User: How does a binder grip a site that mixes charged and greasy helical side chains with a strand offering backbone hydrogen bonds? My target is a TerB family tellurite resistance protein from Moorena, and my binder is a 94-residue minibinder.

Target sequence: MNTNKTLLAFLLALSDLDTPLSKAENKMLAEIGDQLDAQPLAWERYTKPKLLEMIAANPKLNQRYQSYYKQLDTTVDIPPDYIPTEAEIQPVNTPSRTSIMRGHKPKSSPTSYDQQINNIVIVVSRTEQPEAAVKQLPLEKLKQFLGTSKK

Starting binder: SEIKELFKKFKNNLKIKPFLELDEEKQIYFLPYEKEGETIYLTAEKIGENTYRLYIVKKGETLISEIADVSEDEAREKIKKYLGEEFIEEVLNQ

Modelled complex:
């Protein structure tokens, strides 16, 4: 099962960040979350490049992102219980604004890992302090797993 | 083919911000659009001979999501509904 290594490496890097994102970075991350929610299929051609541009412009974030991406790239499978569950993201999830659905949304077929990773990023991106919100998620086991799997 | 040329016309007729080709084989096109505090994401996917699936998400004070299977003419009308006649007139006059 393929895992979105870019999004997961970003979440891990964000969880290590000890300074707030700038207002411009917060706006761009909120837009990325909106795009992930509205059209996941635009990831490779539109949304991913915007995220990578934001990461590259922040040296501390980029350093941590590149390190985690390398660790993830050398890891074949991540155990499912190391990815925060829907229940574990509820404390940071705020209620949606009023919404209106017209027609029937076609079922997408992303993997459960890809869908859950997308959901985590969407929820975190909508908070006022994404770097603080992501720290409420249980990511330490995954970080430790990646550190030991280098070997 | 006539289907490929129809998608080219649809892409060319909506030149306000480039439509992104998300999947050339499946003919999926994406328009992200932002104006005056509103964000609109529109996807057009060909699903039949003269049938397109439009995915429209409008984010402002209210979140509106619509999915509709439409003809080319109906697609133009739905885009006008969400983006406005003034927007469509500017596109057509370019």
């Amino acid at each position: 099962m393929n895992t979105n290594k870019t999004l997961l490496a970003f979440l891990l890097a964000l969880s290590d960040l000890d300074t707030p994102l700038s207002k411009a970075e917060n706006k761009m991350l909120a837009e990325i979350g909106d795009q992930l929610d509205a059209q996941p299929l635009a990831w490779e051609r539109y949304t991913k490049p915007k995220l990578l541009e934001m990461i590259a412009a922040n040296p501390k974030l980029n350093q941590r992102y590149q390190s985690y991406y390398k660790q993830l790239d050398t890891t074949v499978d991540i155990p499912p219980d190391y990815i925060p569950t829907e229940a574990e993201i509820q404390p940071v999830n705020t209620p949606s604004r009023t919404s209106i659905m017209r027609g029937h949304k076609p079922k997408s077929s992303p993997t459960s890992y890809d869908q859950q990773i997308n959901n985590i990023v969407i929820v975190v991106s909508r908070t006022e302090q994404p770097e603080a919100a992501v720290k409420q998620l249980p990511l330490e086991k995954l970080k430790q797993f990646l550190g030991t799997s280098k070997k | 083919s006539e289907i490929k040329e129809l998608f080219k016309k649809f892409k060319n007729n909506l030149k306000i911000k480039p439509f992104l080709e998300l999947d050339e084989e499946k003919q999926i096109y994406f328009l992200p659009y932002e104006k005056e505090g509103e964000t609109i994401y529109l996807t057009a996917e060909k699903i039949g001979e003269n049938t397109y699936r439009l995915y429209i998400v409008k984010k402002g004070e209210t979140l509106i999501s619509e999915i509709a299977d439409v003809s080319e003419d109906e697609a133009r009308e739905k885009i006008k509904k969400y983006l406005g006649e003034e927007f469509i007139e500017e596109v057509l006059n370019q």

Expert: It has to match charge, shape and backbone geometry at once. All structures and outcomes here are computed, with each edit's effect inferred from a predicted interface rather than measured. Each candidate edits the running best binder and is compared with it.

User: What about P to I at position 32?

Expert: Binder P32, in strand 2, rests against target Y46. The edit is predicted to be advantageous and is carried forward. I32 keeps that contact, the binder shifts, and the backbones of binder L31 and L42 gain hydrogen bonds to target Q39. Isoleucine probably suits the strand better, since proline lacks a backbone NH.

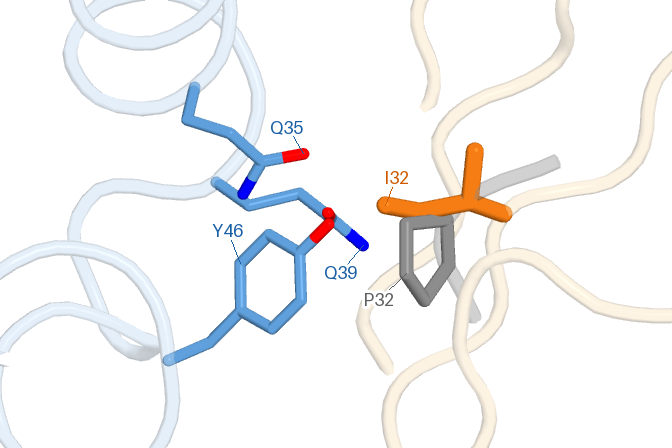
P to I at position 32, with the old side chain gray, the new one orange, and target Q35, Q39 and Y46 blue. Only one of the repeated predictions is pictured each time, with dashes for its possible hydrogen bonds; a bond that most other predictions lack is treated as absent in the text.

User: And F to Y at position 19?

Expert: Binder F19, in strand 1, also lies against target Y46. The edit is predicted to be harmless, leaving the running best unchanged. Y19 makes no consistent target contact, so the old packing seems dispensable.

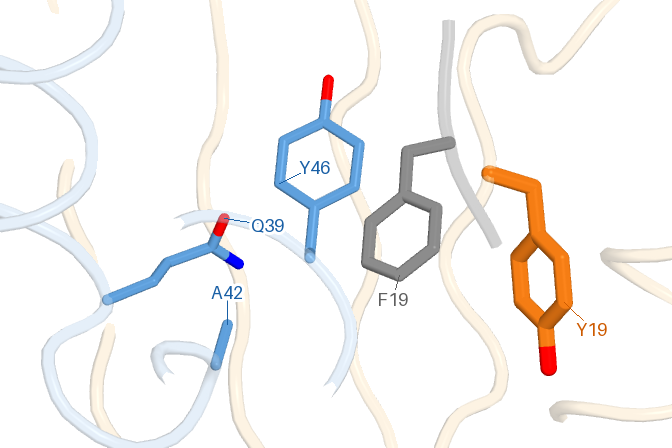
F to Y at position 19, with target Q39, A42 and Y46.

User: E to V at position 66?

Expert: Binder E66, in strand 5, only grazes target M101. Valine is predicted to be tolerated, but is not kept. It just brushes target G103, perhaps too lightly to matter.

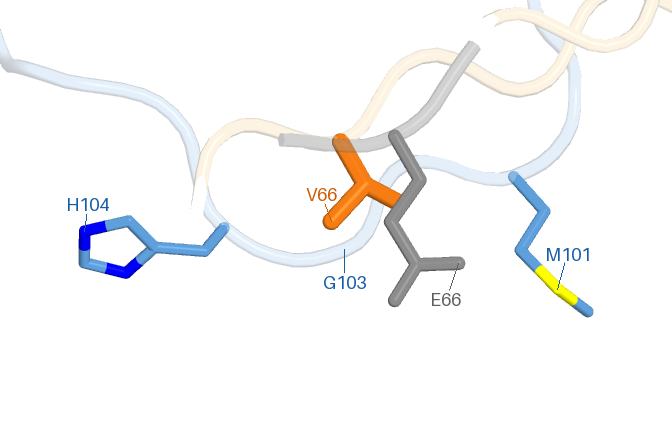
E to V at position 66, with target M101, G103 and H104.

User: What about E to S at position 66?

Expert: This replaces the same glutamate beside target M101. Predicted binding is about the same, and E66 stays. The binder shifts and serine finds no lasting partner, again suggesting that this side chain contributes little here.

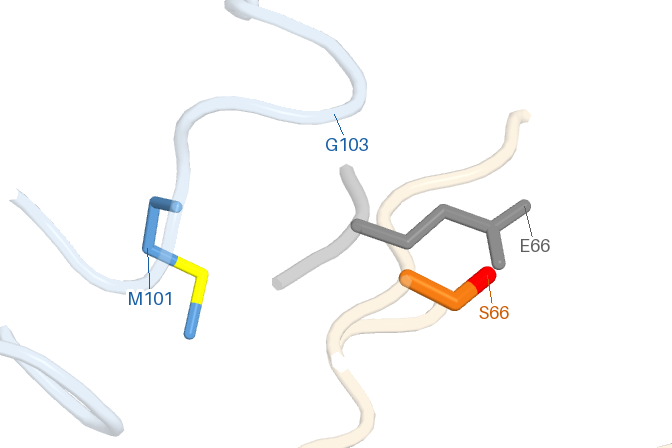
E to S at position 66, with target M101 and G103.

User: Y to K at position 55, with I to T at position 67?

Expert: Binder Y55, in strand 4, touches target L41, while binder I67, in strand 5, touches target P106. The pair is predicted to be neutral and is not adopted. K55 meets target A38 and hydrogen-bonds to the backbone of target D37. T67 pairs backbones with target R102 and touches target H104. New polar contacts may offset the lost hydrophobic ones.

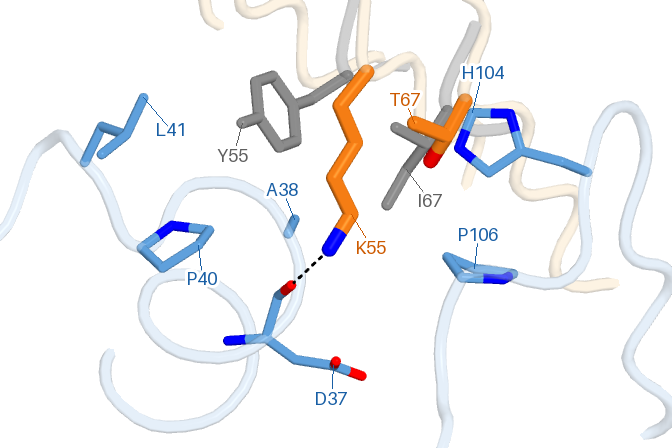
Y to K at position 55 and I to T at position 67, with target D37, A38, L41, H104 and P106.

User: F to R at position 30, with I to L at position 67?

Expert: Binder F30, in strand 2, covers target L41 and A42, and binder I67 meets target P106. This candidate is a large predicted loss and is dropped. No reliable binding arrangement emerges. Placing a charge on a hydrophobic patch is a plausible cause, though neither edit is tested alone.

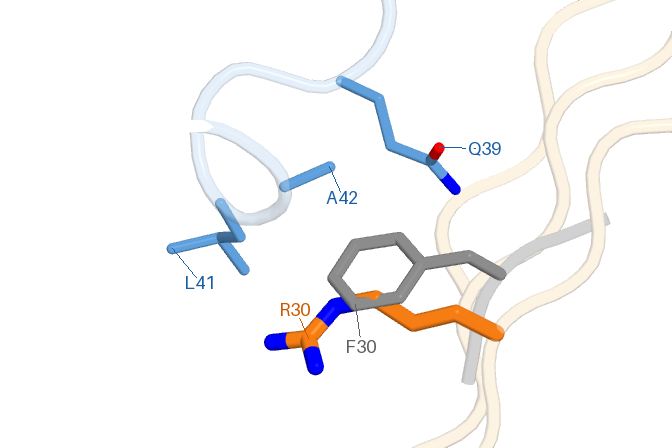
F to R at position 30, with target Q39, L41 and A42.

User: I to M at position 67, with A to G at position 68?

Expert: In strand 5, binder I67 contacts target P106, and binder A68 skims target H104. The edits are predicted to be tolerated, and the running best stands. M67 lies against target M101 and H104, while G68 has no regular partner. This stretch apparently accepts different kinds of packing.

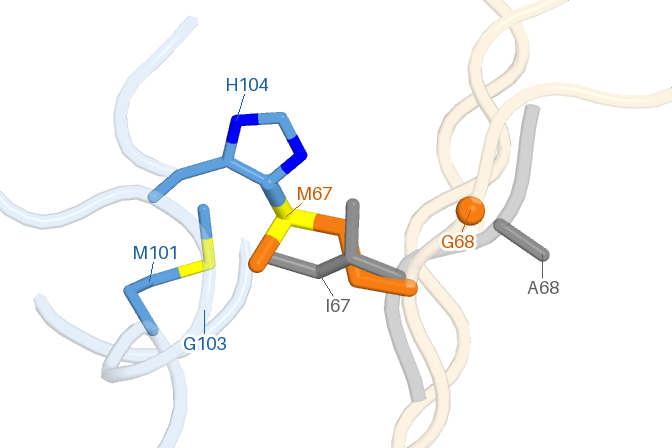
I to M at position 67 and A to G at position 68, with target M101, G103 and H104 and the old binder overlaid on the new pose.

User: E to I at position 21, with L to E at position 42?

Expert: Binder E21, in strand 1, forms a salt bridge with target R45. The backbone of binder L42, in strand 3, hydrogen-bonds to target Q39. The pair is predicted to be very damaging and is discarded. The binder can no longer be placed with confidence. Losing the salt bridge could be responsible, as could a new charge disturbing the binder's sheet.

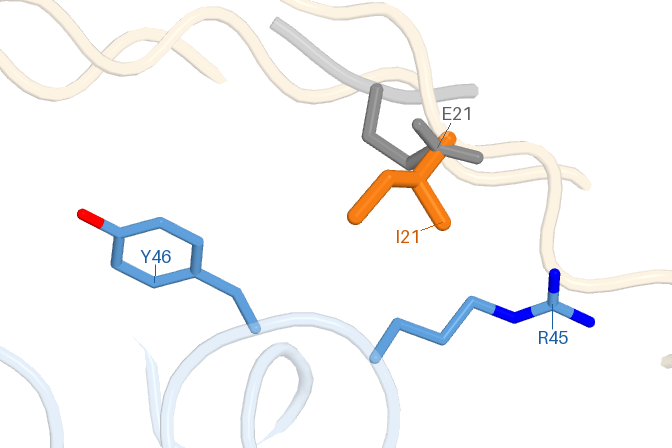
E to I at position 21, with target R45 and Y46.

User: How does E to L at position 45 fare?

Expert: Binder E45, in strand 3, sits against target L41. The edit is a predicted gain and joins the running best. L45 only grazes that leucine, so the contacts do not explain the gain. Removing a charge beside a hydrophobic side chain may help.

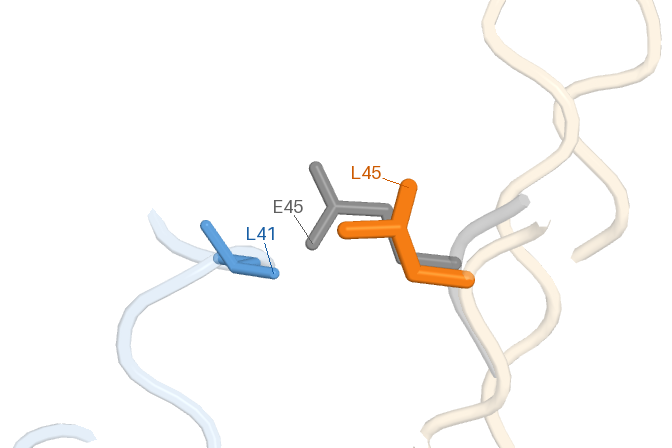
E to L at position 45, with target L41.

User: E to K at position 21, with E to Q at position 66?

Expert: Binder E21 pairs with the charge of target R45, and binder E66 now leans on target R102. This candidate is predicted to bind far worse and is set aside. Its placement is too uncertain to read contacts. Since position 66 tolerates losing its charge in earlier candidates, repulsion between K21 and target R45 is the likelier cause, though unproven.

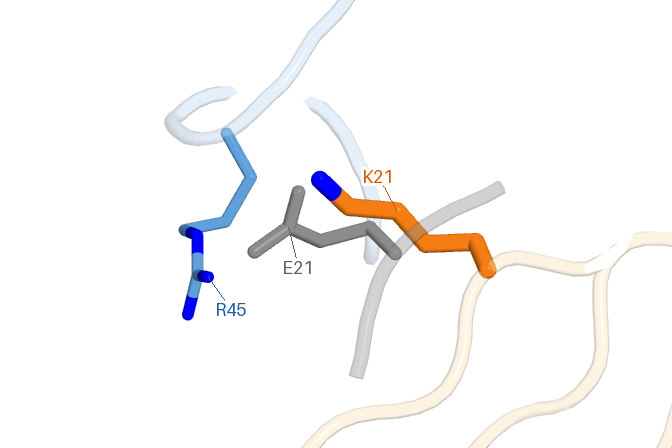
E to K at position 21, with target R45 and the candidate overlaid on the earlier pose.

User: I to E at position 64?

Expert: Binder I64, in strand 5, lies along target R102. The edit is predicted to be harmful, so isoleucine stays. E64 makes no persistent contact, the binder shifts, and binder I67 leaves target P106. Despite its complementary charge, glutamate probably supports the strand and its packing less well than branched isoleucine.

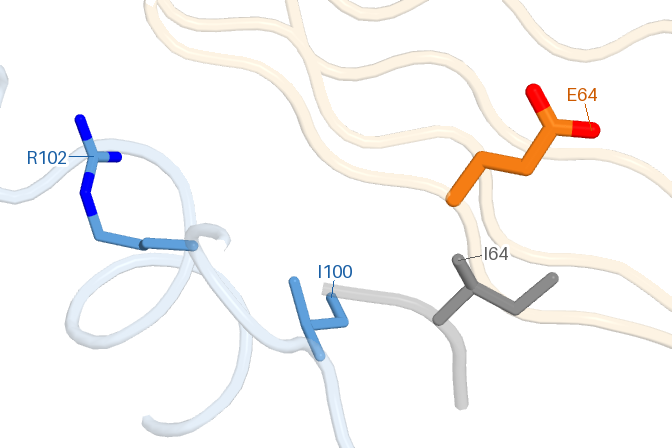
I to E at position 64, with target I100 and R102.

User: K to R at position 59, with I to T at position 67?

Expert: Binder K59, in strand 4, forms a salt bridge with target D34 and touches target R97. Binder I67 now contacts target M101 and P106 and pairs backbones with target R102 and H104. The result is a large predicted gain, and both edits are carried forward.

R59 keeps the salt bridge, although positive target R97 and R126 are close, and T67 keeps only the backbone bond to target R102. Elsewhere, binder I28, F30 and Y41 gain contacts with target L41, Q39 and D34, respectively. Better seating on the helical surface may explain the gain. T67 also appears in a neutral pair, which hints at a role for R59, but neither edit is isolated.

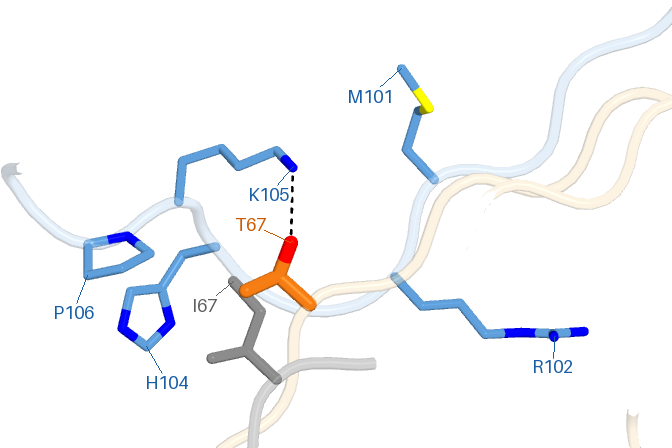
I to T at position 67, with target M101, R102, H104 and P106.

User: S to K at position 65, with E to W at position 66?

Expert: Binder S65, in strand 5, hydrogen-bonds to target D37, touches target M101, and pairs backbones with target I100 and R102. Binder E66 now has a salt bridge to target R102. The pair is predicted to be severely harmful and is rejected. No dependable complex emerges. The bulkier side chains may obstruct strand pairing while also costing polar contacts.

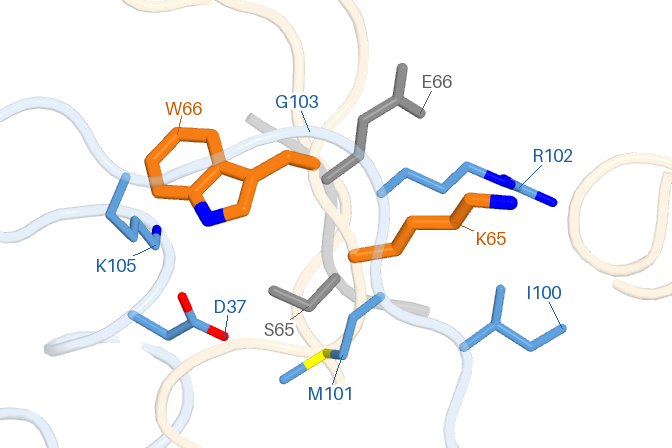
S to K at position 65 and E to W at position 66, overlaid on the earlier pose, with target D37, I100, M101 and R102.

User: R to D at position 53?

Expert: Binder R53, in strand 4, has no consistent contact with the target. The edit is predicted to be highly damaging, so arginine remains. The binder has no trustworthy placement, and direct contacts do not explain why. Aspartate, a poor strand former of opposite charge, might unsettle the binder's own fold.

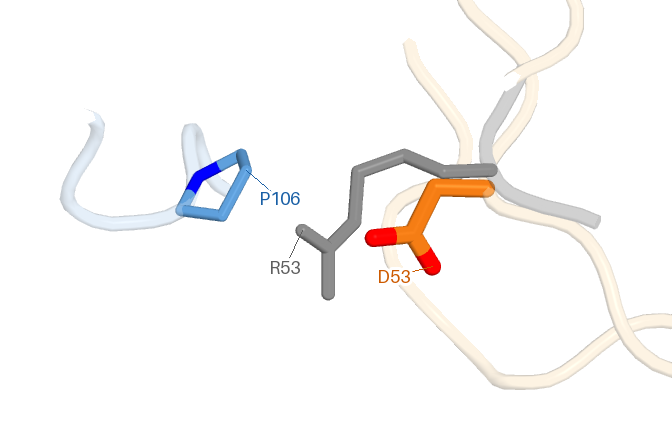
R to D at position 53, overlaid on the earlier pose, with target P106.

User: Y to K at position 55, with E to K at position 61?

Expert: Binder Y55 now rests on target A38 and P40, while binder E61, in a loop, brushes target R97 and T98. The edits are predicted to be harmless, but are not retained. K55 contacts target A38 and forms a salt bridge with target D37, and K61 grazes target T98. Binder L31 and L42 lose their bonds to target Q39, so gains and losses may cancel.

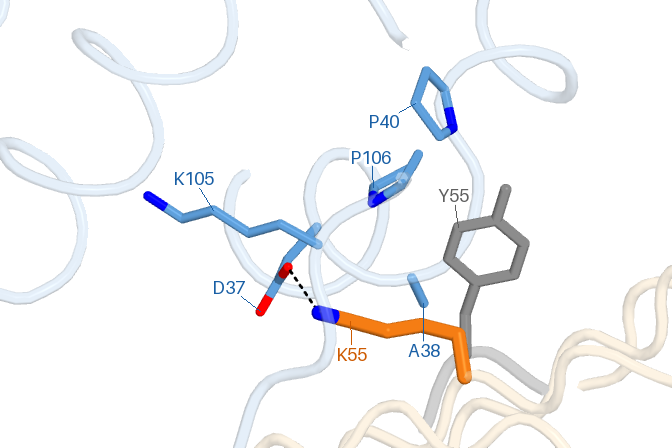
Y to K at position 55, with target D37, A38 and P40.

User: Y to M at position 55, with S to W at position 65?

Expert: Binder Y55 touches target A38 and P40, and binder S65 bonds to target D37 and the target strand. This candidate is predicted to bind much worse and is dropped. M55 makes only glancing contacts. W65 keeps the backbone pairing and touches target M101 and K105, but loses the bond to target D37. Both candidates that enlarge position 65 fare badly, suggesting that it needs a small polar residue, although each carries another edit.

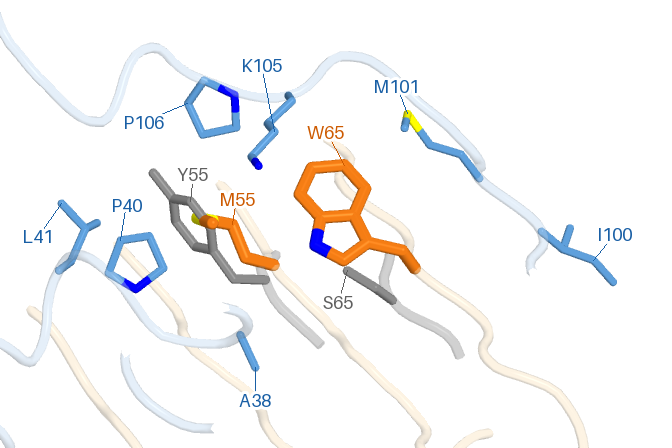
Y to M at position 55 and S to W at position 65, with target A38, P40, I100, M101 and K105.

User: T to A at position 43, with Y to K at position 55?

Expert: Binder T43, in strand 3, hydrogen-bonds to the backbone of target A38, and binder Y55 lies on target A38 and P40. The pair is predicted to be helpful, and both edits are kept. The binder shifts, A43 settles against target Q39, and K55 again forms a salt bridge with target D37. Since the other pairs containing K55 are neutral, the smaller alanine may allow a better fit, alone or together with lysine.

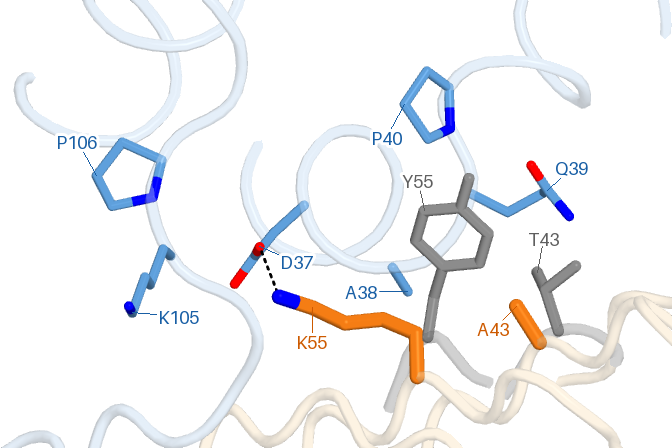
T to A at position 43 and Y to K at position 55, with target D37, A38, Q39 and P40.

User: Which candidate ranks highest overall?

Expert: The one carrying I32, A43, L45, K55, R59 and T67, which has a confidently modelled interface and is predicted to bind far better than the start.

Its sequence: SEIKELFKKFKNNLKIKPFLELDEEKQIYFLIYEKEGETIYLAALKIGENTYRLKIVKRGETLISETADVSEDEAREKIKKYLGEEFIEEVLNQ

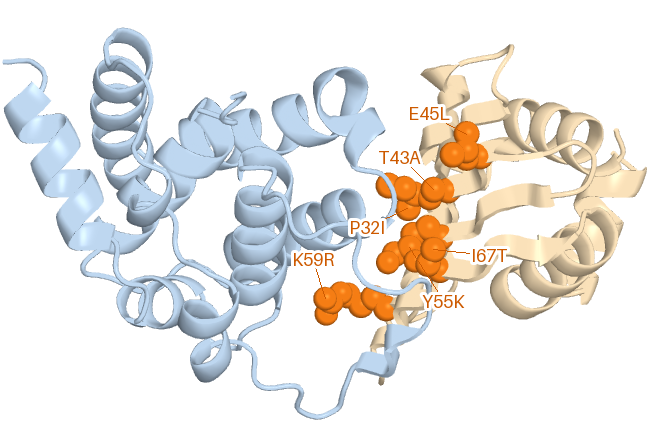
The whole final complex, with the target pale blue, the binder pale orange, and side chains that differ from the start as orange spheres.

User: What does this target want from a binder?

Expert: The predictions favor hydrophobic side chains at binder positions 20, 22, 28, 30 and 32, covering the patch around target L41, A42 and Y46, with leucine nearby at 45. They favor positive residues at binder 55 and 59 facing target D37 and D34, in combination with a small alanine at binder 43.

They also favor backbone pairing from binder positions 63, 65 and 67 to target T98, I100 and R102. On that binder strand, isoleucine suits 64 and a small hydrogen-bonding serine appears to suit 65, while 66 and 67 accept some variety.

They disfavor acidic replacements at binder 53 and 64. Less certainly, because the evidence comes from paired edits, they argue against charge at binder 30 or 42, losing the glutamate at 21, and bulk at 65.